# Antibody Fv designs against methylated-DNA--[protein]-cysteine S-methyltransferase

Target, from Pseudomonadota: MTARRSAHRIEENPAIQAIWDVVAQIPAGTVSTYGDVARAAGLPGRARQAGYALKHTPDGLHLPWHRVVGAGGKIVFPPGSSAFREQARRLRAEGVKVENGRVPRSALRLERLRGD

Starting Fv, numbered sequentially along each chain: VH: EVQLQESGPSLVKPSQTLSLTCSVTGDSIYRQWLSWIRKFPGNKLEYMGYITFRGDTAYHPSLKSRISITRDTSKNQHYLQLSSVTTEDTATYYCANLNGSYWGEGTLVTVSA VL: DIVLTQSPATLSVTPGDSVSLSCRASQSVSNILHWYQQKSHESPRLLIKYVYFLGSGIPSRFSGSGSGTDFTLSINSVETEDFGMYFCQQSRPGLNTFGGGTKLEIK

Modelled complex:
Amino acid sequence: MTARRSAHRIEENPAIQAIWDVVAQIPAGTVSTYGDVARAAGLPGRARQAGYALKHTPDGLHLPWHRVVGAGGKIVFPPGSSAFREQARRLRAEGVKVENGRVPRSALRLERLRGD
Amino acid sequence: EVQLQESGPSLVKPSQTLSLTCSVTGDSIYRQWLSWIRKFPGNKLEYMGYITFRGDTAYHPSLKSRISITRDTSKNQHYLQLSSVTTEDTATYYCANLNGSYWGEGTLVTVSA
Amino acid sequence: DIVLTQSPATLSVTPGDSVSLSCRASQSVSNILHWYQQKSHESPRLLIKYVYFLGSGIPSRFSGSGSGTDFTLSINSVETEDFGMYFCQQSRPGLNTFGGGTKLEIK
């Protein structure tokens, strides 16, 4: 499959690529928060930008987006939505418990400066 | 802008431990994953392993018994130790950030009697 | 273990030629595949991330294509500063590997 691409500013943005690089390295069976992903990408305080980067992942790039969760291990999609169910399914297939829309702290790899 | 600089001995004897330091300057690198890569004579690159800003490591399976990557965040330094070296460990050693956009200058380490 | 096989090992060209460098993976790398250039006495330089996307400051004469296991780096109208080594890299968690490299040299 060869994708023809116009030059897109998003896909060439170094900040977006850095977030993709961090997410691509999250091991199976573990999770990281949007805040920790942004911090690891050199973008502290930019958790929303990490979410934006994952939402705009191009077709054909299969990042482990399901390994990224909100603060405290929260799945950020609405409960019952297809995105929520898909994330939970992928996490469970990797041995991560998902209960009440959250994953346990033992699955969180990054030391969390919760910002709380 | 980020700068990475490797330092350490250029000559190590067989059976000794190779120890290298990566010194990091610049605001953002302290929050990125850092890697060690080496280039052998003959232009072959080997990804040795990485350490995250949290201190988690992953190592190339062939090096797992001999490699240690550590850091000291107060000194902005990352360290590579490779034990029980042989002449086959002669290479140029690089540190680099996660996305590969910043590399140190590299340091040639020769393992020779 | 994912093996990346680059071909040809050496490619001799005249400035102005257009070229393609091949990287083949022993199994799918989920398009988490990158290209680097390394000139003599320099550190590697990121060219392309995720098969297609130019790194910062990389000229548009470089492009990437492919998917699955077969990937190509293309250089449209080679310039004198382009001679050197080219490496592909896959970066799945826990096992990052490089290809064996292609040397681009002046004919």
């Amino acid at each position: 499959m060869t994708a023809r691409r116009s030059a897109h500013r998003i896909e060439e943005n170094p900040a977006i690529q850095a977030i993709w690089d961090v997410v691509a390295q999250i091991p199976a069976g573990t999770v990281s928060t949007y805040g920790d992903v942004a911090r690891a990408a050199g973008l502290p305080g930019r958790a929303r930008q990490a979410g934006y980067a994952l939402k705009h992942t191009p077709d054909g790039l299969h990042l482990p987006w399901h390994r990224v969760v909100g603060a405290g291990g929260k799945i950020v999609f609405p409960p019952g939505s297809s995105a929520f169910r898909e994330q939970a399914r992928r996490l469970r297939a990797e041995g991560v418990k998902v209960e009440n829309g959250r994953v346990p702290r033992s699955a969180l790899r990054l030391e969390r400066l919760r910002g709380d | 802008e980020v700068q990475l600089q490797e330092s350490g001995p250029s000559l190590v004897k067989p059976s000794q431990t190779l120890s290298l330091t990566c010194s990091v300057t610049g605001d953002s690198i302290y929050r990125q994953w850092l890697s060690w890569i080496r280039k052998f004579p003959g232009n072959k690159l080997e990804y040795m392993g990485y350490i995250t800003f949290r201190g988690d490591t992953a190592y190339h399976p062939s090096l797992k018994s001999r490699i240690s990557i550590t850091r000291d965040t107060s000194k902005n330094q990352h360290y590579l130790q490779l034990s029980s070296v042989t002449t086959e460990d002669t290479a140029t050693y690089y540190c680099a950030n996660l996305n590969g956009s910043y590399w140190g200058e590299g340091t040639l380490v020769t393992v020779s009697a | 273990d994912i093996v990346l096989t680059q071909s040809p090992a050496t490619l001799s060209v005249t400035p102005g030629d257009s070229v393609s460098l091949s990287c083949r993976a022993s199994q799918s790398v989920s398009n988490i595949l990158h290209w680097y250039q390394q000139k003599s006495h320099e550190s590697p330089r990121l060219l392309i991330k995720y098969v297609y996307f130019l790194g910062s400051g990389i000229p548009s004469r470089f492009s990437g294509s492919g998917s699955g296991t077969d990937f190509t780096l293309s250089i449209n109208s080679v310039e004198t500063e382009d001679f050197g080594m080219y490496f592909c890299q896959q970066s799945r968690p826990g096992l990052n590997t490089f290809g064996g490299g292609t040397k681009l040299e002046i004919k």

All structures and binding effects described here are predicted by computation, not measured in the laboratory.

## Design 1

The mutations are D to E at VH position 56 (CDR-H2) and K to H at VL framework position 49. D56 forms a salt bridge with target R109, while K49 forms one with target D21 and contacts Q17. Judged against the template, initially the starting Fv, the pair confers diminished predicted binding. The pose shifts, with E56 against target L110 and H49 hydrogen-bonded to Q17. Losing both salt bridges probably explains the decline.

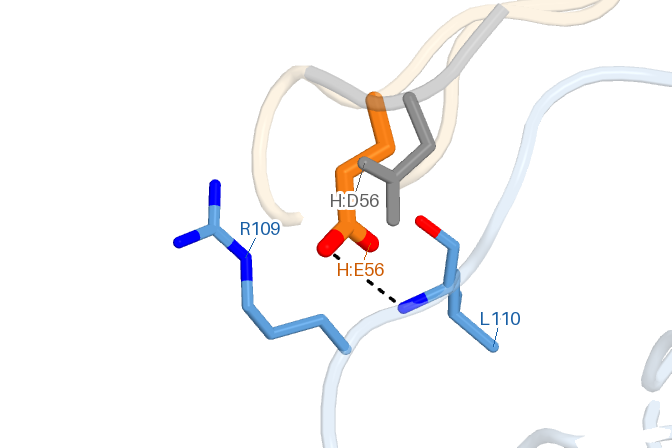
VH D to E at position 56 near target R109 and L110, with the old side chain gray, the new one orange and target residues blue. The close-ups each come from a single predicted structure, whose polar contacts are dashed; some don't hold up in repeat predictions, and the text doesn't count them.

## Design 2

VL receives S to T at position 30 (CDR-L1) and Y to V at position 50 (CDR-L2). S30 grazes target G60, L61 and H62. Y50 rests against target W20 and L61 and hydrogen-bonds to D21 and the W20–D21 backbone. Predicted affinity falls steeply, and no reliable pose emerges. Valine lacks both ring and hydroxyl, making it the likelier cause.

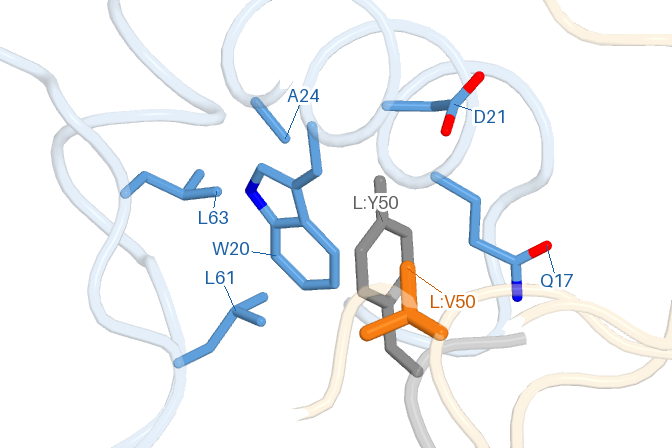
VL Y to V at position 50, with target Q17, W20, D21, A24, L61 and L63.

## Design 3

VH receives D to G at position 56 and L to I at position 98 (CDR-H3), and VL receives R to M at position 92 (CDR-L3). D56 pairs with target R109, L98 contacts D21, and R92 brushes Q25. By the model's reckoning, this variant is a weaker binder than the template. In the shifted pose, G56 and M92 make only faint contacts and I98 none that persists. VH R54 also approaches target R39, so repulsion may compound the losses.

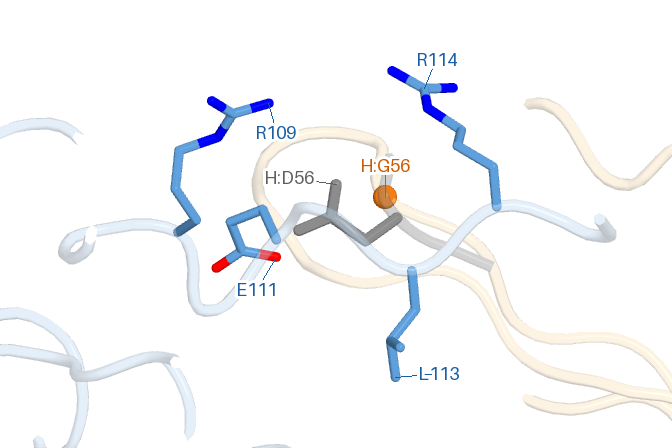
VH D to G at position 56, with target R109, E111, L113 and R114.

## Design 4

CDR-H2 receives F to L at position 53 and R to E at position 54. VH F53 contacts target A40, while VH R54 lies against R109 and E111 and hydrogen-bonds to the R109 backbone. The result is a tighter predicted binder and becomes the template.

The pose shifts: E54 forms a salt bridge with target R39, which L53 grazes, and VH N99 hydrogen-bonds to target D21. An acidic residue plausibly suits this arginine-rich patch, although VH D56 loses its salt bridge and neither mutation is tested alone.

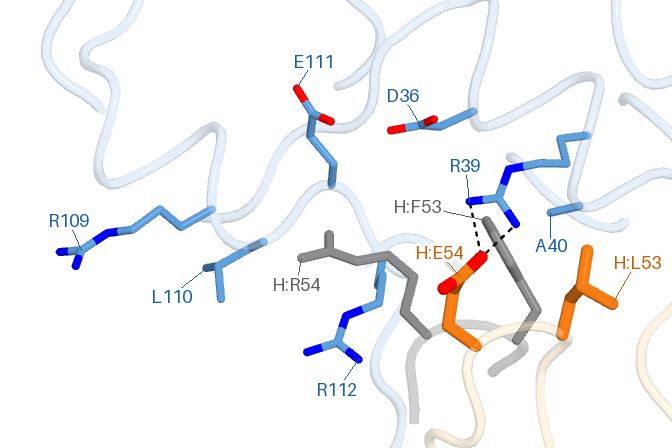
VH R to E at position 54 and F to L at position 53, with target D36, R39, A40 and R109–R112.

## Design 5

VL receives N to L at position 31 and F to L at position 53. N31 hydrogen-bonds to the target G60 backbone, and F53 contacts target E11 and P58. The pair confers greatly diminished predicted binding. L31 touches target G60 and L61 but cannot make the side-chain hydrogen bond, while L53 meets E11 and W20. VL S30 also loses a backbone bond to target H62, so weakened anchoring of this loop is a plausible cause.

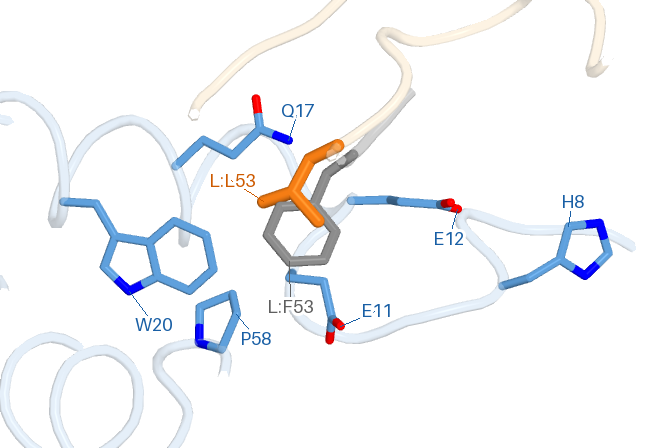
VL F to L at position 53, with target H8, E11, E12, Q17, W20 and P58.

## Design 6

The mutations are R to F at VH position 31, I to Y at VL position 32 and N to W at VL position 96. R31 skims target G42, I32 contacts A24 and L63, and N96 just reaches Q25. Predicted affinity rises, and all three are carried forward.

In the shifted pose, F31 has no stable contact, Y32 lies against target A24, and W96 against Q25. VL L54 gains target E12, while hydrogen bonds to Q25 and H62 are lost elsewhere. The two VL rings may cover this helix better, though their contributions are not separated.

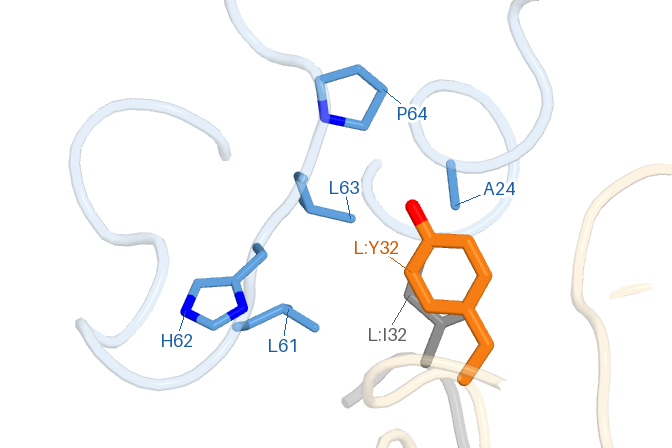
VL I to Y at position 32, with target A24 and L61–P64.

## Design 7

VL receives Y to V at position 32 and L to H at position 54. Y32 contacts target A24, while L54 contacts E12 and hydrogen-bonds through its backbone to Q17. The variant is modelled as a weaker binder than the template. H54 keeps these interactions and adds a hydrogen bond to target E12, but V32 loses steady contact. Valine is probably too short.

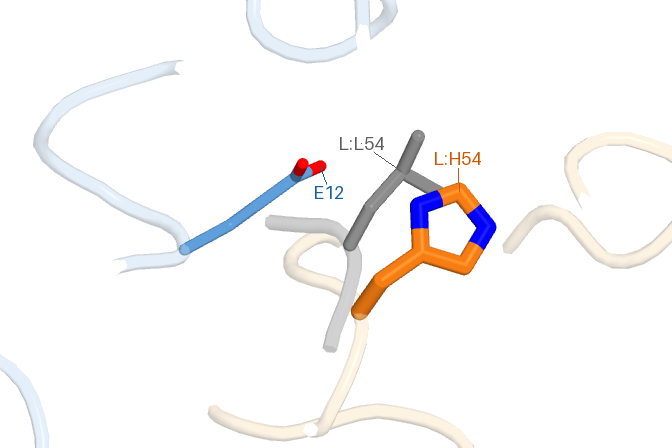
VL L to H at position 54, with target E12.

## Design 8

VH receives L to P at position 53, and VL receives Y to I at position 50 and S to Y at position 56. L53 contacts target R39, Y50 engages W20, D21 and L61, and S56 brushes E12 and P14. The result is a far looser predicted binder, with no dependable pose. Losing Y50 is the likely cause, as in design 2, although proline could also distort CDR-H2.

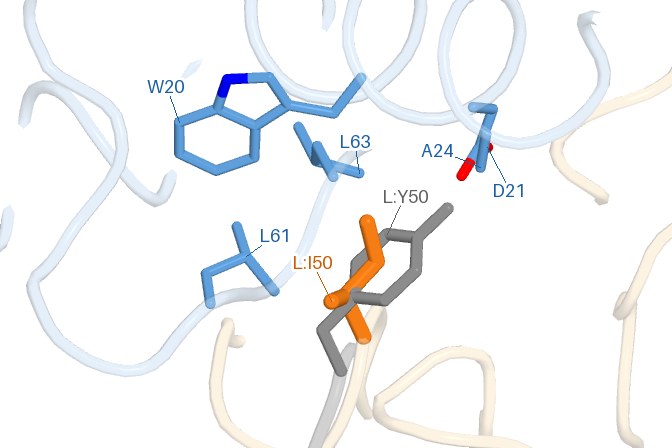
VL Y to I at position 50, with target W20, D21, A24, L61 and L63.

## Design 9

CDR-H1 receives Q to G at position 32 and W to F at position 33. VH Q32 lightly touches target A41 and G42, and VH W33 grazes V22 and A40. The pair confers essentially no change in predicted binding, and the template stays. G32 skims target A40, and F33 makes no lasting contact. Both original contacts appear marginal here.

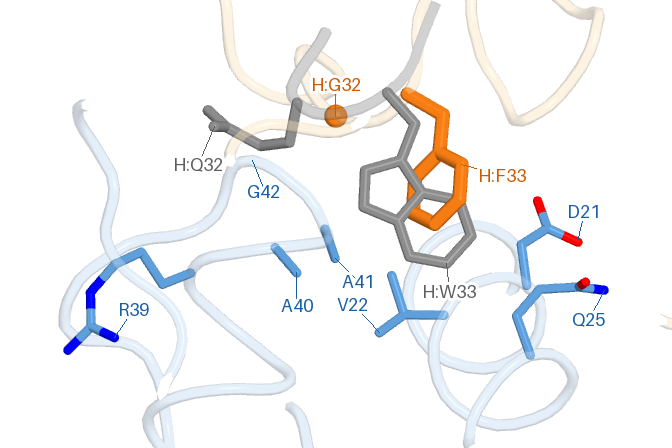
VH W to F at position 33 and Q to G at position 32, with target D21, V22, Q25 and R39–G42.

## Design 10

VL receives Y to I at position 50 and W to S at position 96. Y50 contacts target W20 and L61 and hydrogen-bonds to D21, while W96 lies against Q25. Predicted affinity falls sharply, and the complex cannot be modelled with confidence. Both rings may matter, but every design lacking VL Y50 shows this behavior.

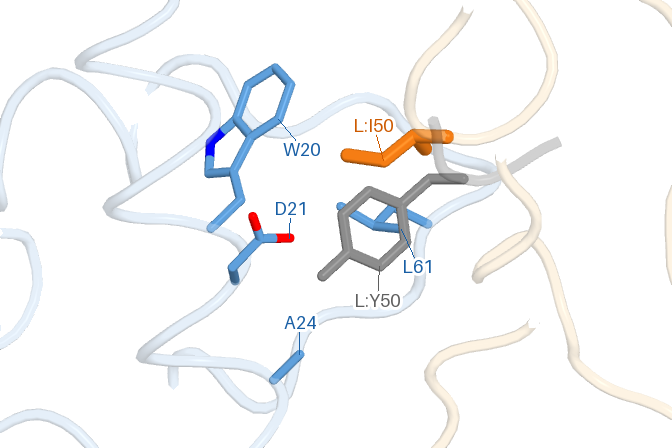
VL Y to I at position 50, with target W20, D21, A24 and L61.

## Design 11

VH receives I to M at position 29 and Q to G at position 32. I29 contacts target L43, and Q32 brushes A41 and G42. By the model's reckoning, this variant is a stronger binder, and it becomes the template. M29 has no persistent contact and G32 only grazes target A40, so the contacts do not explain the gain.

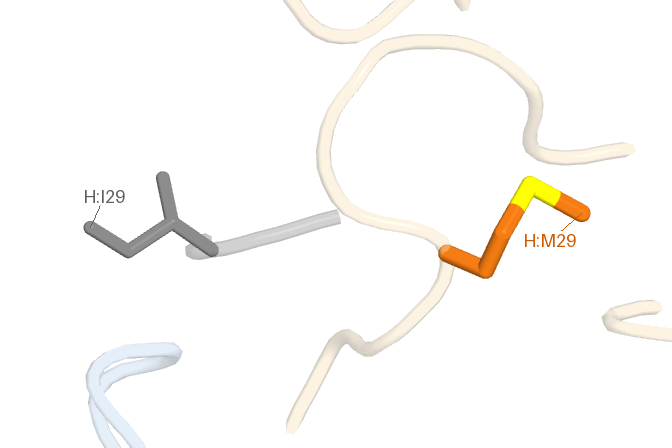
VH I to M at position 29, with the old binder laid onto the new pose and no target residue close enough to draw.

## Design 12

VL N to L at position 31 and F to L at position 53 are evaluated on the updated template. N31 hydrogen-bonds to the target G60 backbone, and F53 contacts E11, W20 and P58. The result is a looser predicted binder. L53 keeps all three partners, but L31 offers only nonpolar contact with target G60 and L61, and VL L54 loses its backbone bond to Q17. The missing hydrogen bonds may be responsible.

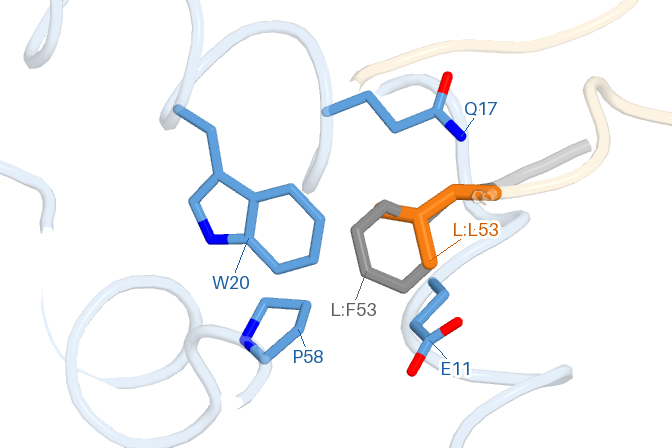
VL F to L at position 53, with target E11, Q17, W20 and P58.

## Design 13

The mutations are E to Y at VH position 54 and F to I at VL position 53. E54 now contacts target L110, and F53 contacts E11, W20 and P58. Together they confer diminished predicted binding. Y54 meets target D36 and A40 and hydrogen-bonds to the D36 backbone, while I53 retains its partners. The cost may lie in losing either a charge near the target arginines or a broad ring.

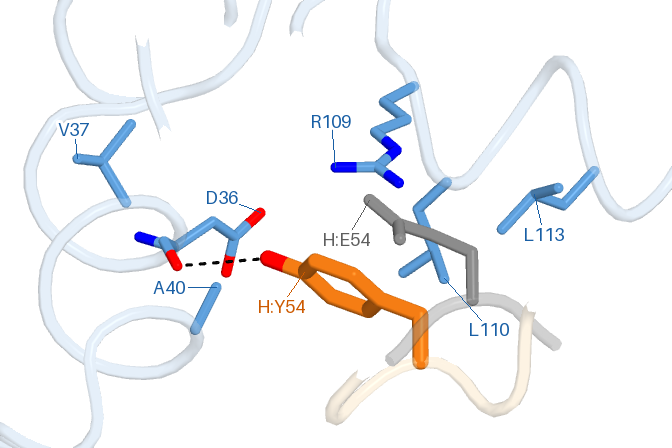
VH E to Y at position 54, with target D36, V37, A40, R109, L110 and L113.

## Design 14

VH receives N to S at position 99, and VL receives V to A at position 51 and F to L at position 53. N99 hydrogen-bonds to target D21, V51 has no stable contact, and F53 touches E11, W20 and P58. Predicted affinity falls. S99 scarcely reaches target D21, A51 remains unengaged, and L53 loses P58. VL K49, Y50 and L54 also lose contacts with target Q17 or W20, suggesting a looser hold on this helix.

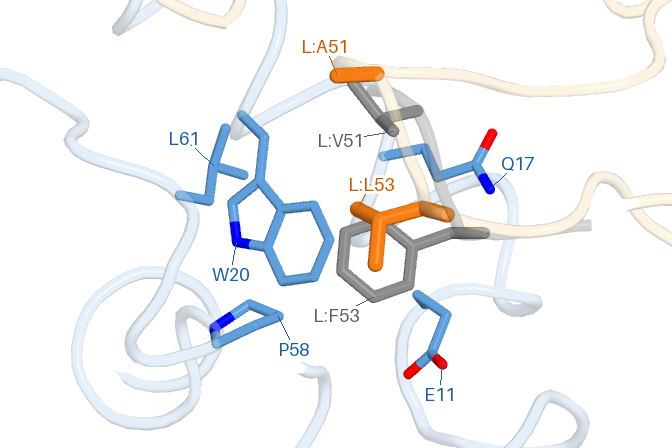
VL F to L at position 53 and V to A at position 51, with target E11, Q17, W20, P58 and L61.

## Design 15

VH receives S to L at position 28 and L to F at position 53. S28 has no steady contact, and L53 lies against target R39 and A40. The variant is modelled as about as good a binder as the template, which is retained. L28 stays unengaged, and F53 touches the same residues, suggesting that either hydrophobic side chain serves. A new salt bridge between VH E54 and target R109 brings no evident net gain.

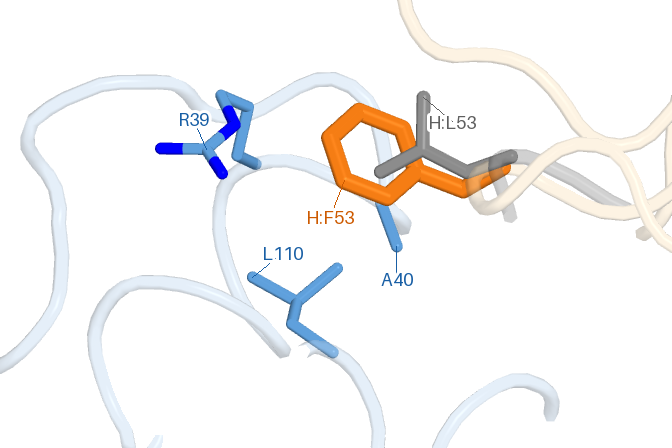
VH L to F at position 53, with target R39, A40 and L110.

## Final design and target preferences

Design 11 is the best overall, with a confidently modelled interface and far stronger predicted binding than the starting Fv. It carries the mutations of designs 4, 6 and 11.

Final sequence: VH: EVQLQESGPSLVKPSQTLSLTCSVTGDSMYFGWLSWIRKFPGNKLEYMGYITLEGDTAYHPSLKSRISITRDTSKNQHYLQLSSVTTEDTATYYCANLNGSYWGEGTLVTVSA VL: DIVLTQSPATLSVTPGDSVSLSCRASQSVSNYLHWYQQKSHESPRLLIKYVYFLGSGIPSRFSGSGSGTDFTLSINSVETEDFGMYFCQQSRPGLWTFGGGTKLEIK

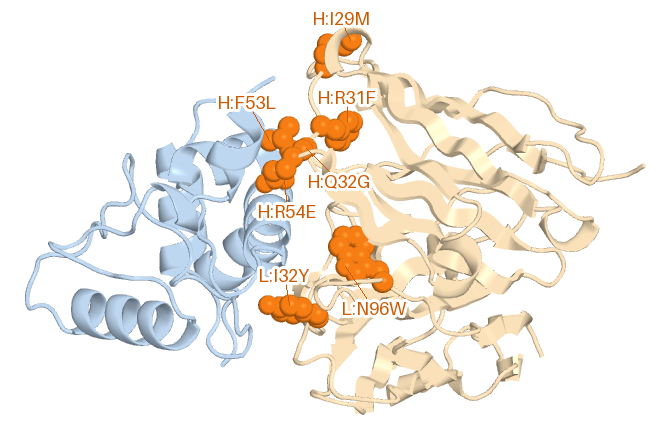
The final complex, with the target pale blue, the binder pale orange and side chains that differ from the start as orange spheres.

The predictions favor a binder centered on the target helix spanning Q17 to Q25. VL position 50 appears most dependent on its side chain, a tyrosine that covers target W20 and L61 while hydrogen-bonding to D21. Target D21 also takes a salt bridge from VL K49, a hydrogen bond from VH N99 and contact from VH L98.

Around this core, the models favor aromatic residues: VL Y32 at target A24, VL W96 at Q25 and VL F53 at E11, W20 and P58. VL N31 supplies a polar partner for the target G60 backbone. Near the target arginines, an acidic VH position 54 is favored, beside either L or F at position 53.

The predictions argue above all against aliphatic replacements for VL Y50. They also disfavor shrinking the other VL rings or removing polar partners of target D21 and G60. Because every design combines mutations, these single-position preferences remain inferences.